A nanobody against the Actinomyces UPF0102 protein NCTC11636_00787

The target is the UPF0102 protein NCTC11636_00787 from Actinomyces. Its site spans helix ends, hydrophobic strand residues and loops, one of them rich in proline, with acidic side chains around the edge.

Target sequence: MTQTPSESEPRPPTRRETGSRGEDIAARYLVDRGWLILERNWRPGRGAGLRGELDIIALDPEPGPEHHEAGPAPRPGLVVVEVKTRTSLRAGAPAEAVDSLKLARLRALAGAWVAGSTVDHEGLRIDVVSVLLRPGQPAVLRHHRGVGQ

Starting nanobody, 124 residues: QVQLVESGGGMVQPGGSLRLSCAASGFTFHILYMSWVRRAPGKGPEWVSTILLEGGIISYADSVKGRFTISRDNAKNTLYLQMNSLKPEDTALYYCTAIGSRGGGTIKSYKLYWGQGTQVTVSS

Modelled complex:
């Protein structure tokens, strides 16, 4: 049962607090579906020449539909998950939209992470998880697989 | 040398039960994640269930919730999948998997391990 804030205590959450709550919800959603989260809020090292961060880097245990019945045992998909948290339904860009500049940045950051790691995976995918947080209402989550594909 | 060996598959009628086992050996590092994945004839792989060892978090695919139960015996390094109320759609080769992480070094290293699979056939 979700708790309604009392008039004596609550103040509006900051933008950082809202984003952190949205990311926590997204992470739990993925884990509940068998994903393994490898990193949260990952940034490349200083002097890497890249700016920004990856919200979630994870392994999806269910490979994409291109997998065929023949061949070796399946491998999980490496996925960068961008988490977008909103507090209203007002008109604007769809929650799942990631513009081409942001997508290019996410791909560059993902490449940097892959270069610094050894993980057994098949391919690299970018997903968006949108989380809508409204006072007194359950969170609404949507998972958009393979954006920019 | 890390090995995962599945057993317990077989033939059952619809509505029946089976318990799969996955014996793990040769692990000298931290196992983060163990799961069951299945591959039905003519289909791609499908995730079934996972246990995250830190925190004991358990998750299931919607198609098996309420019918399958994953568990692990840490003393025996064995993963189990109890399958009840089996349906013909559950017919598949069932794989045990594990993801481990090695400590030390400057490069993060995650290694995925798979068993050979054990066949489950549900038919009249």
């Amino acid at each position: 049962m979700t708790q309604t804030p009392s008039e004596s205590e609550p103040r509006p959450p900051t933008r950082r607090e809202t984003g952190s709550r949205g990311e926590d919800i997204a992470a739990r959603y993925l884990v509940d579906r068998g994903w393994l989260i490898l990193e949260r809020n990952w940034r490349p090292g200083r002097g890497a020449g890249l700016r920004g961060e990856l919200d979630i880097i994870a392994l999806d245990p269910e490979p994409g539909p291109e997998h065929h019945e023949a061949g070796p045992a399946p491998r999980p998909g490496l996925v960068v998950v961008e988490v977008k948290t909103r507090t209203s339904l007002r008109a604007g860009a769809p929650a799942e939209a990631v513009d081409s500049l942001k997508l290019a940045r996410l791909r560059a950051l993902a490449g940097a992470w892959v270069a610094g790691s050894t993980v057994d995976h098949e391919g690299l995918r970018i997903d968006v998880v949108s989380v809508l947080l409204r006072p007194g209402q359950p969170a609404v989550l949507r998972h958009h697989r393979g954006v920019g594909q | 040398q890390v090995q995962l060996v599945e057993s317990g598959g077989g033939m059952v009628q619809p509505g029946g039960s089976l318990r799969l086992s996955c014996a793990a050996s040769g692990f000298t590092f931290h196992i983060l994640y163990m799961s069951w994945v299945r591959r039905a004839p003519g289909k791609g792989p499908e995730w079934v269930s996972t246990i995250l060892l830190e925190g004991g978090i358990i998750s299931y695919a919607d198609s098996v919730k309420g019918r399958f139960t994953i568990s692990r015996d840490n003393a025996k390094n064995t993963l189990y999948l109890q399958m009840n109320s089996l349906k013909p759609e559950d017919t598949a080769l069932y794989y045990c998997t594990a993801i481990g992480s090695r400590g030390g070094g400057t490069i993060k290293s995650y290694k995925l391990y798979w068993g050979q699979g054990t066949q489950v056939t549900v038919s009249s």

All structures and binding outcomes here are computed, not measured. Numbering is sequential along each chain and follows no antibody scheme. Each round mutates the reference, meaning the best design so far.

Round 1. I57→L alters a binder CDR2 residue that rests against target V31. Binding drops, per the model, and the starting design remains the reference. The variant has no reliable pose. Leucine is about as hydrophobic as isoleucine, so shape may be what matters.

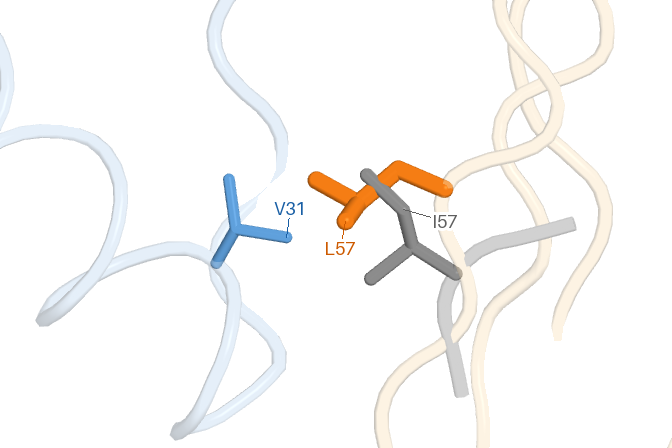
I57→L beside target V31, with the old side chain gray, the new one orange and the target blue. These views use one predicted model apiece and draw its polar contacts as dashes; a bond that most other predictions lack is treated as absent in the text.

Round 2. I99→L changes a CDR3 residue that lies against target L36. Predicted binding suffers, and I99 stays. No dependable pose emerges, but moving the side chain's branch point may spoil the fit against this hydrophobic strand.

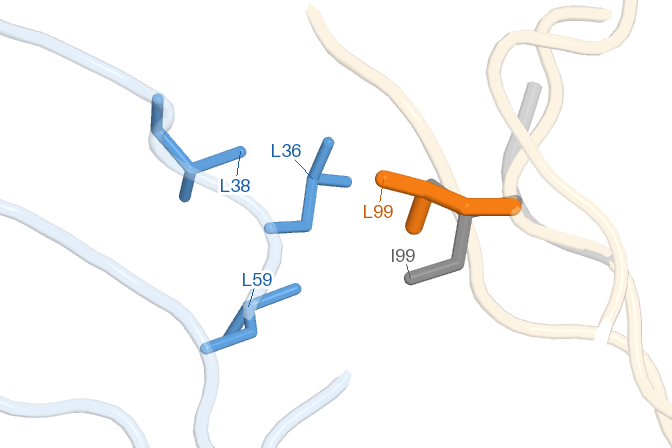
I99→L, laid onto the earlier design's pose, with target L36, L38 and L59.

Round 3. I57→Y/L112→F replaces the CDR2 contact with target V31 and a CDR3 contact with target P76 and D120. With this pair, the binder's modelled hold tightens, and both mutations enter the reference. Y57 keeps V31 and hydrogen-bonds to target D32, while F112 adds target R75. The framework gains contacts with target E62 and A73, though binder S59 loses its hydrogen bond to V31 and binder K108 its packing against target E39. Either ring may cover the surface better, but their contributions cannot be separated.

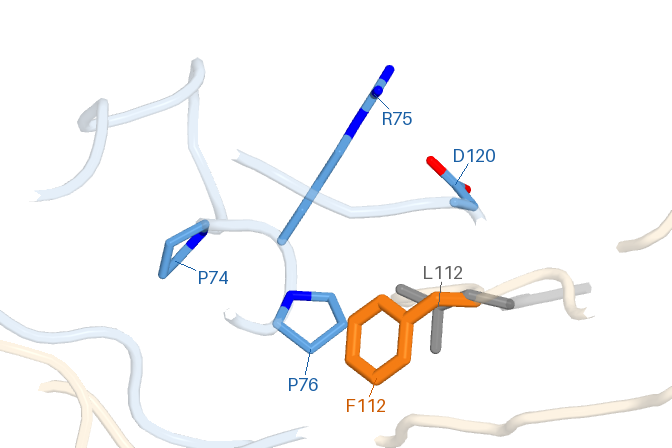
L112→F with target P74, R75, P76 and D120.

Round 4. Y33→W/T50→Q changes two binder residues near target G34. Y33 in CDR1 hydrogen-bonds to its backbone and touches both it and target L36, while T50 in CDR2 only grazes it. Versus the reference, the pair is predicted to bind far worse and is dropped. No reliable pose forms. Two larger side chains may crowd this spot, though neither can be blamed alone.

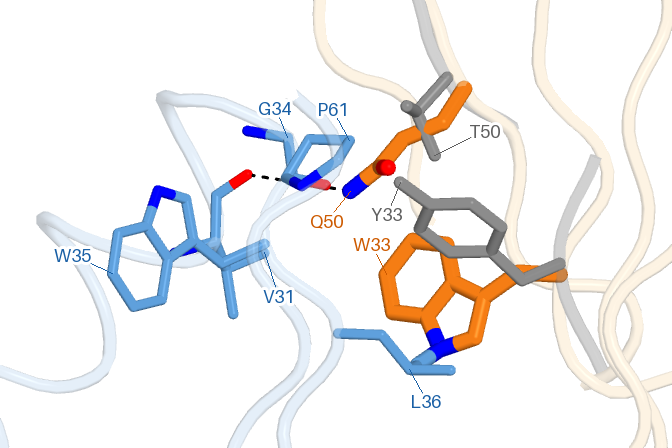
Y33→W/T50→Q with target V31, G34, W35, L36 and P61.

Round 5. Y57→H replaces the tyrosine that touches target V31 and hydrogen-bonds to D32. Built into the reference, the mutation tightens predicted binding and is carried forward. H57 still meets V31 but shows no bond to D32 in this model, so the contacts do not explain the gain.

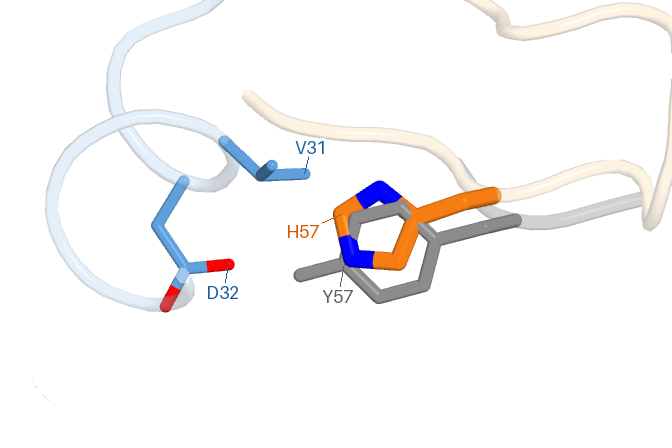
Y57→H with target V31 and D32.

Round 6. F112→R replaces the CDR3 ring lying against target R75, P76 and D120, at a position that also makes a backbone hydrogen bond with D120. Binding drops sharply, per the model, and F112 stays. The variant finds no trustworthy pose. Arginine could in principle pair with D120, but it probably sacrifices nonpolar packing and brings like charge close to R75.

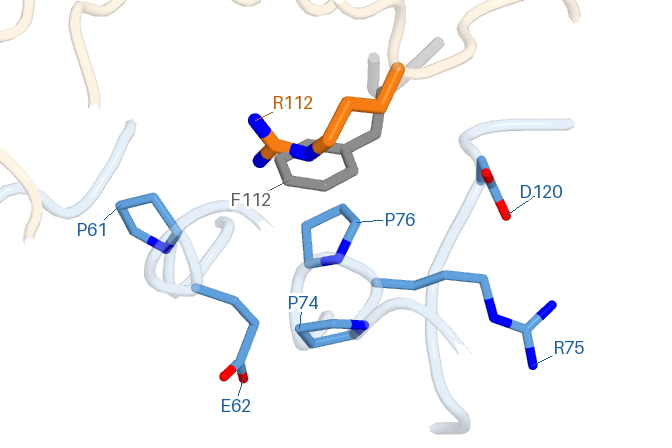
F112→R with target P74, R75, P76 and D120.

Round 7. S59→E changes a small CDR2 residue sitting against target D32. Computed binding suffers badly, so the reference keeps serine. There is no dependable pose to inspect, but a longer, acidic side chain would plausibly crowd and repel D32.

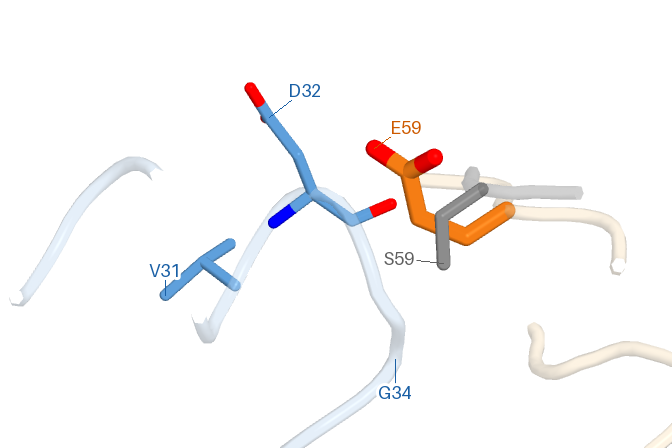
S59→E with target V31, D32 and G34.

Round 8. Y33→K replaces the CDR1 tyrosine that bonds to the backbone of target G34 and leans on G34 and L36. With lysine, the predicted hold loosens, and Y33 stays. K33 keeps the hydrogen bond and the L36 contact, and binder W114 gains target P74. The contacts explain little, though a long, charged chain may be costly beside nonpolar L36.

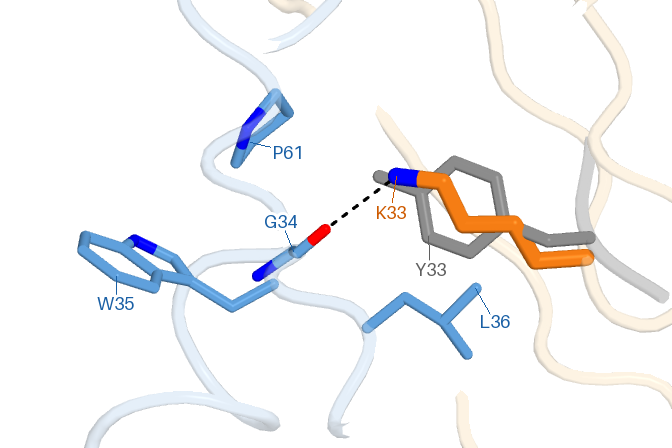
Y33→K with target G34, W35, L36 and P61.

Round 9. I107→H alters a CDR3 residue that touches target S117. Versus the reference, it is expected to bind better, and it is carried forward. H107 keeps S117, rests against target G116 and hydrogen-bonds to that residue's backbone, while binder F112 picks up target P74. A polar ring probably suits the exposed backbone at this helix end better than a hydrocarbon does.

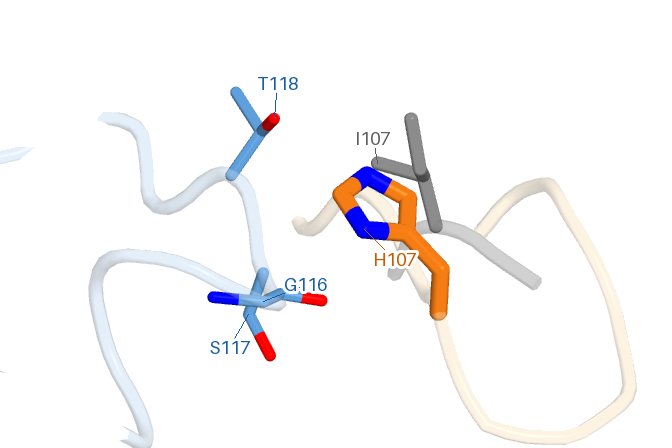
I107→H with target G116, S117 and T118.

Round 10. Y33→W/T106→Y changes the CDR1 contact with target G34 and L36, along with a CDR3 threonine that brushes target G116. Introduced into the reference, the pair loosens modelled binding and is set aside. W33 keeps the G34 hydrogen bond and touches target L36 and P61, binder P45 gains target P63, and Y106 finds no lasting partner. Added bulk at either position could be responsible.

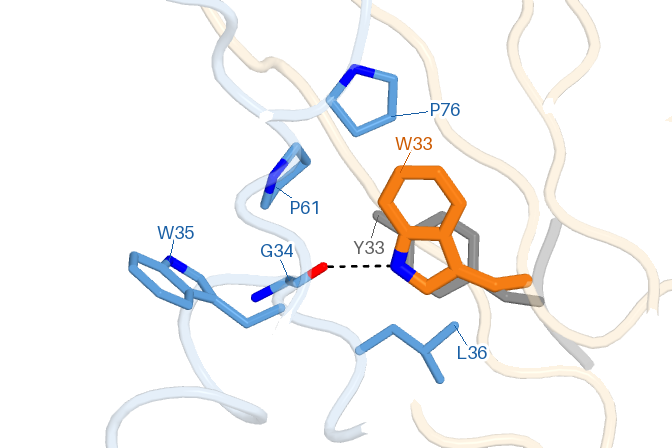
Y33→W with target G34, W35, L36, P61 and P76.

Round 11. Y110→D replaces a CDR3 residue whose ring lies against target L38, W113 and V119 and whose backbone pairs with target T118 and D120. Binding falls steeply, per the model, and Y110 stays. No credible pose remains. Aspartate likely leaves the hydrophobic patch uncovered and adds negative charge near acidic target residues.

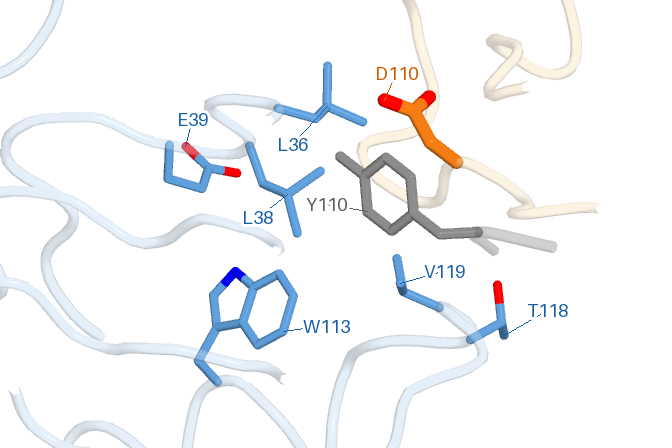
Y110→D with target L36, L38, E39, W113, T118 and V119.

Round 12. T50→Y enlarges the CDR2 residue that only skims target G34. Predicted binding suffers, and the reference keeps T50. Y50 meets target V31 and G34 and hydrogen-bonds to the V31 backbone, while binder S59 gains a bond to the backbone of target D32. These additions do not account for the loss; fitting a large ring here may strain the interface.

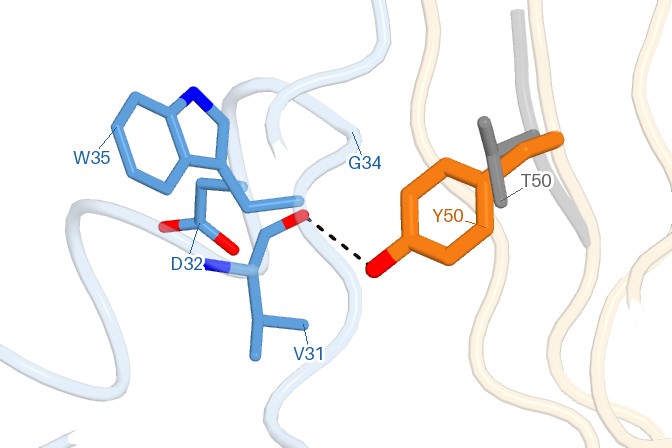
T50→Y with target V31, D32, G34 and W35.

Round 13. Y33→N shortens the CDR1 residue that bonds to the backbone of target G34 and covers G34 and L36. With asparagine, the computed hold tightens, and N33 joins the reference. It makes only glancing contact with G34 and L36. Elsewhere, binder R39 gains packing against target P72, and binder W47 loses its packing against target E62. Since lysine fares worse despite keeping the hydrogen bond, a short side chain may help by letting the rest of the interface settle.

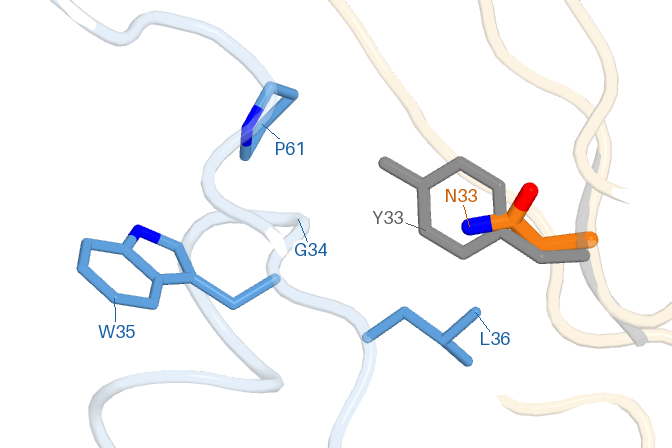
Y33→N with target G34, W35, L36 and P61.

Round 14. H57→Y replaces a histidine that, in the current reference, both touches target V31 and hydrogen-bonds to D32. Versus the reference, it is predicted to bind about equally well, so H57 stays. Y57 makes the same contacts. The advantage of histidine in round 5 may therefore depend on the surrounding design.

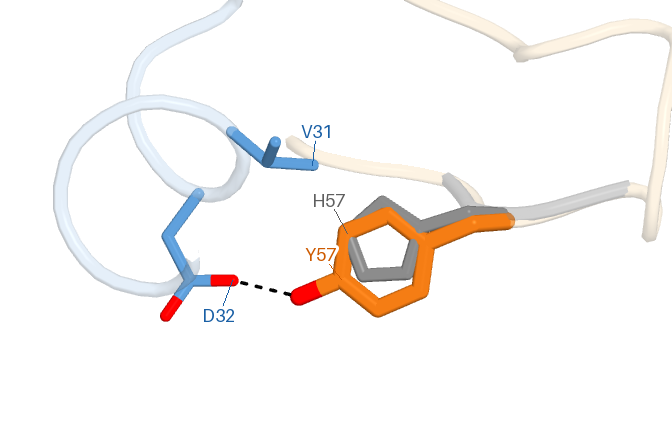
H57→Y with target V31 and D32.

Round 15. H57→V puts a small, branched side chain in place of the ring that contacts target V31 and bonds to D32. Engineered into the reference, the mutation loosens predicted binding and is not kept. V57 retains only V31, while binder R39 loses its packing against target P72 and binder W47 regains packing against target E62. This position seems to prefer a ring with a polar group.

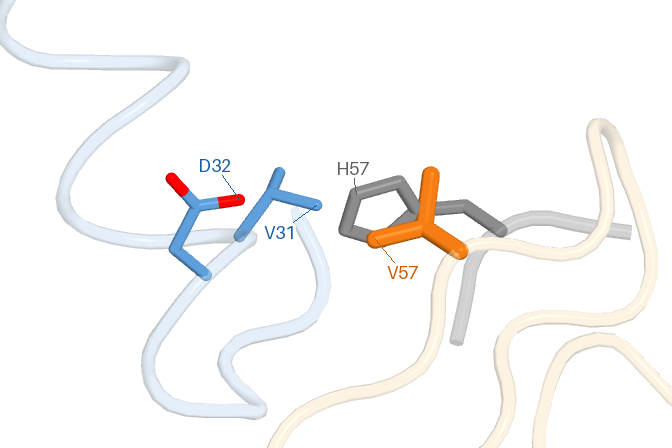
H57→V with target V31 and D32.

Round 16. L52→N/F112→L changes a CDR2 leucine at the fringe of target V31 and L36, and the CDR3 ring spanning target P74, R75, P76 and D120. Binding drops heavily, per the model, and the reference stands. N52 remains peripheral, and L112 no longer reaches P74. Other contacts shift: packing is lost at target L59, H68 and P72 and gained at D32, E62 and P63. Loss of the ring is a plausible cause, consistent with rounds 3 and 6, but L52→N may contribute.

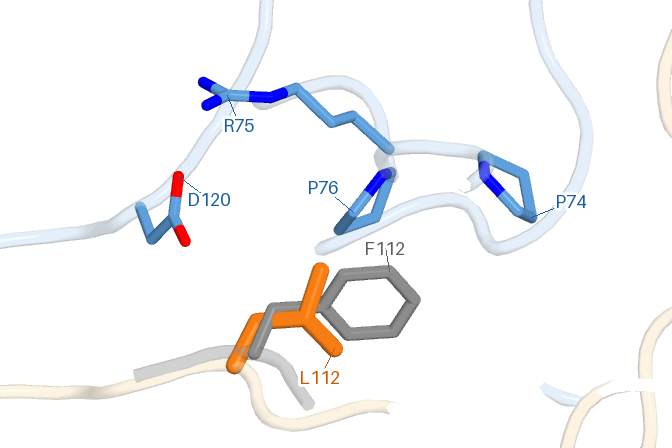
F112→L with target P74, R75, P76 and D120.

The best design is the reference from round 13, which carries Y33→N/I57→H/I107→H/L112→F. It is predicted to bind far better than the start, and its interface is modelled with confidence.

Final sequence: QVQLVESGGGMVQPGGSLRLSCAASGFTFHILNMSWVRRAPGKGPEWVSTILLEGGHISYADSVKGRFTISRDNAKNTLYLQMNSLKPEDTALYYCTAIGSRGGGTHKSYKFYWGQGTQVTVSS

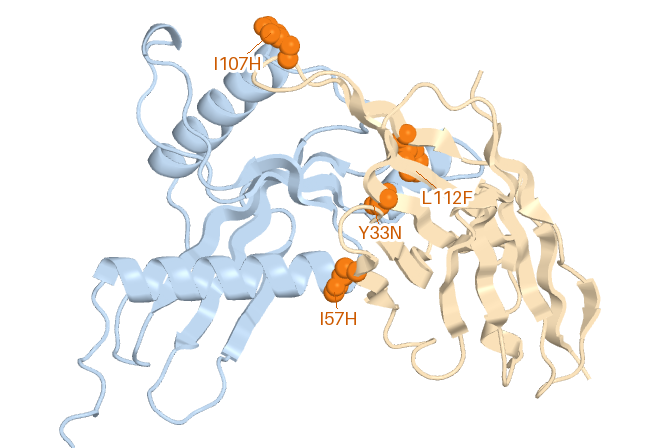
The whole final complex, with the target pale blue, the binder pale orange and side chains that differ from the start as orange spheres.

The predictions favor a binder whose CDR3 combines backbone pairing with hydrophobic cover. Binder K108 and Y110 pair with the target backbone at T118, and Y110 also at D120. The favored side chains are tyrosine at 110 over target L38, W113 and V119, phenylalanine at 112 along target P74 to P76, and isoleucine at 99 against target L36 and L59. Histidine is preferred to isoleucine at 107, although its bond to target G116 is not among the final model's firm contacts. Binder framework residues V37, R39, P45, W47, Y95 and W114 engage the proline-rich region, but no round tests them.

Around target V31 to L36, the predictions favor a polar ring, histidine or tyrosine, at binder position 57, and compact, neutral residues nearby: asparagine at 33, threonine at 50 and serine at 59. They argue against aliphatic side chains at 57, leucine at 99, bulk at 33 or 50, and the charged residues tried at 33, 59, 110 and 112. In this region, extra contacts alone are a poor guide to predicted binding.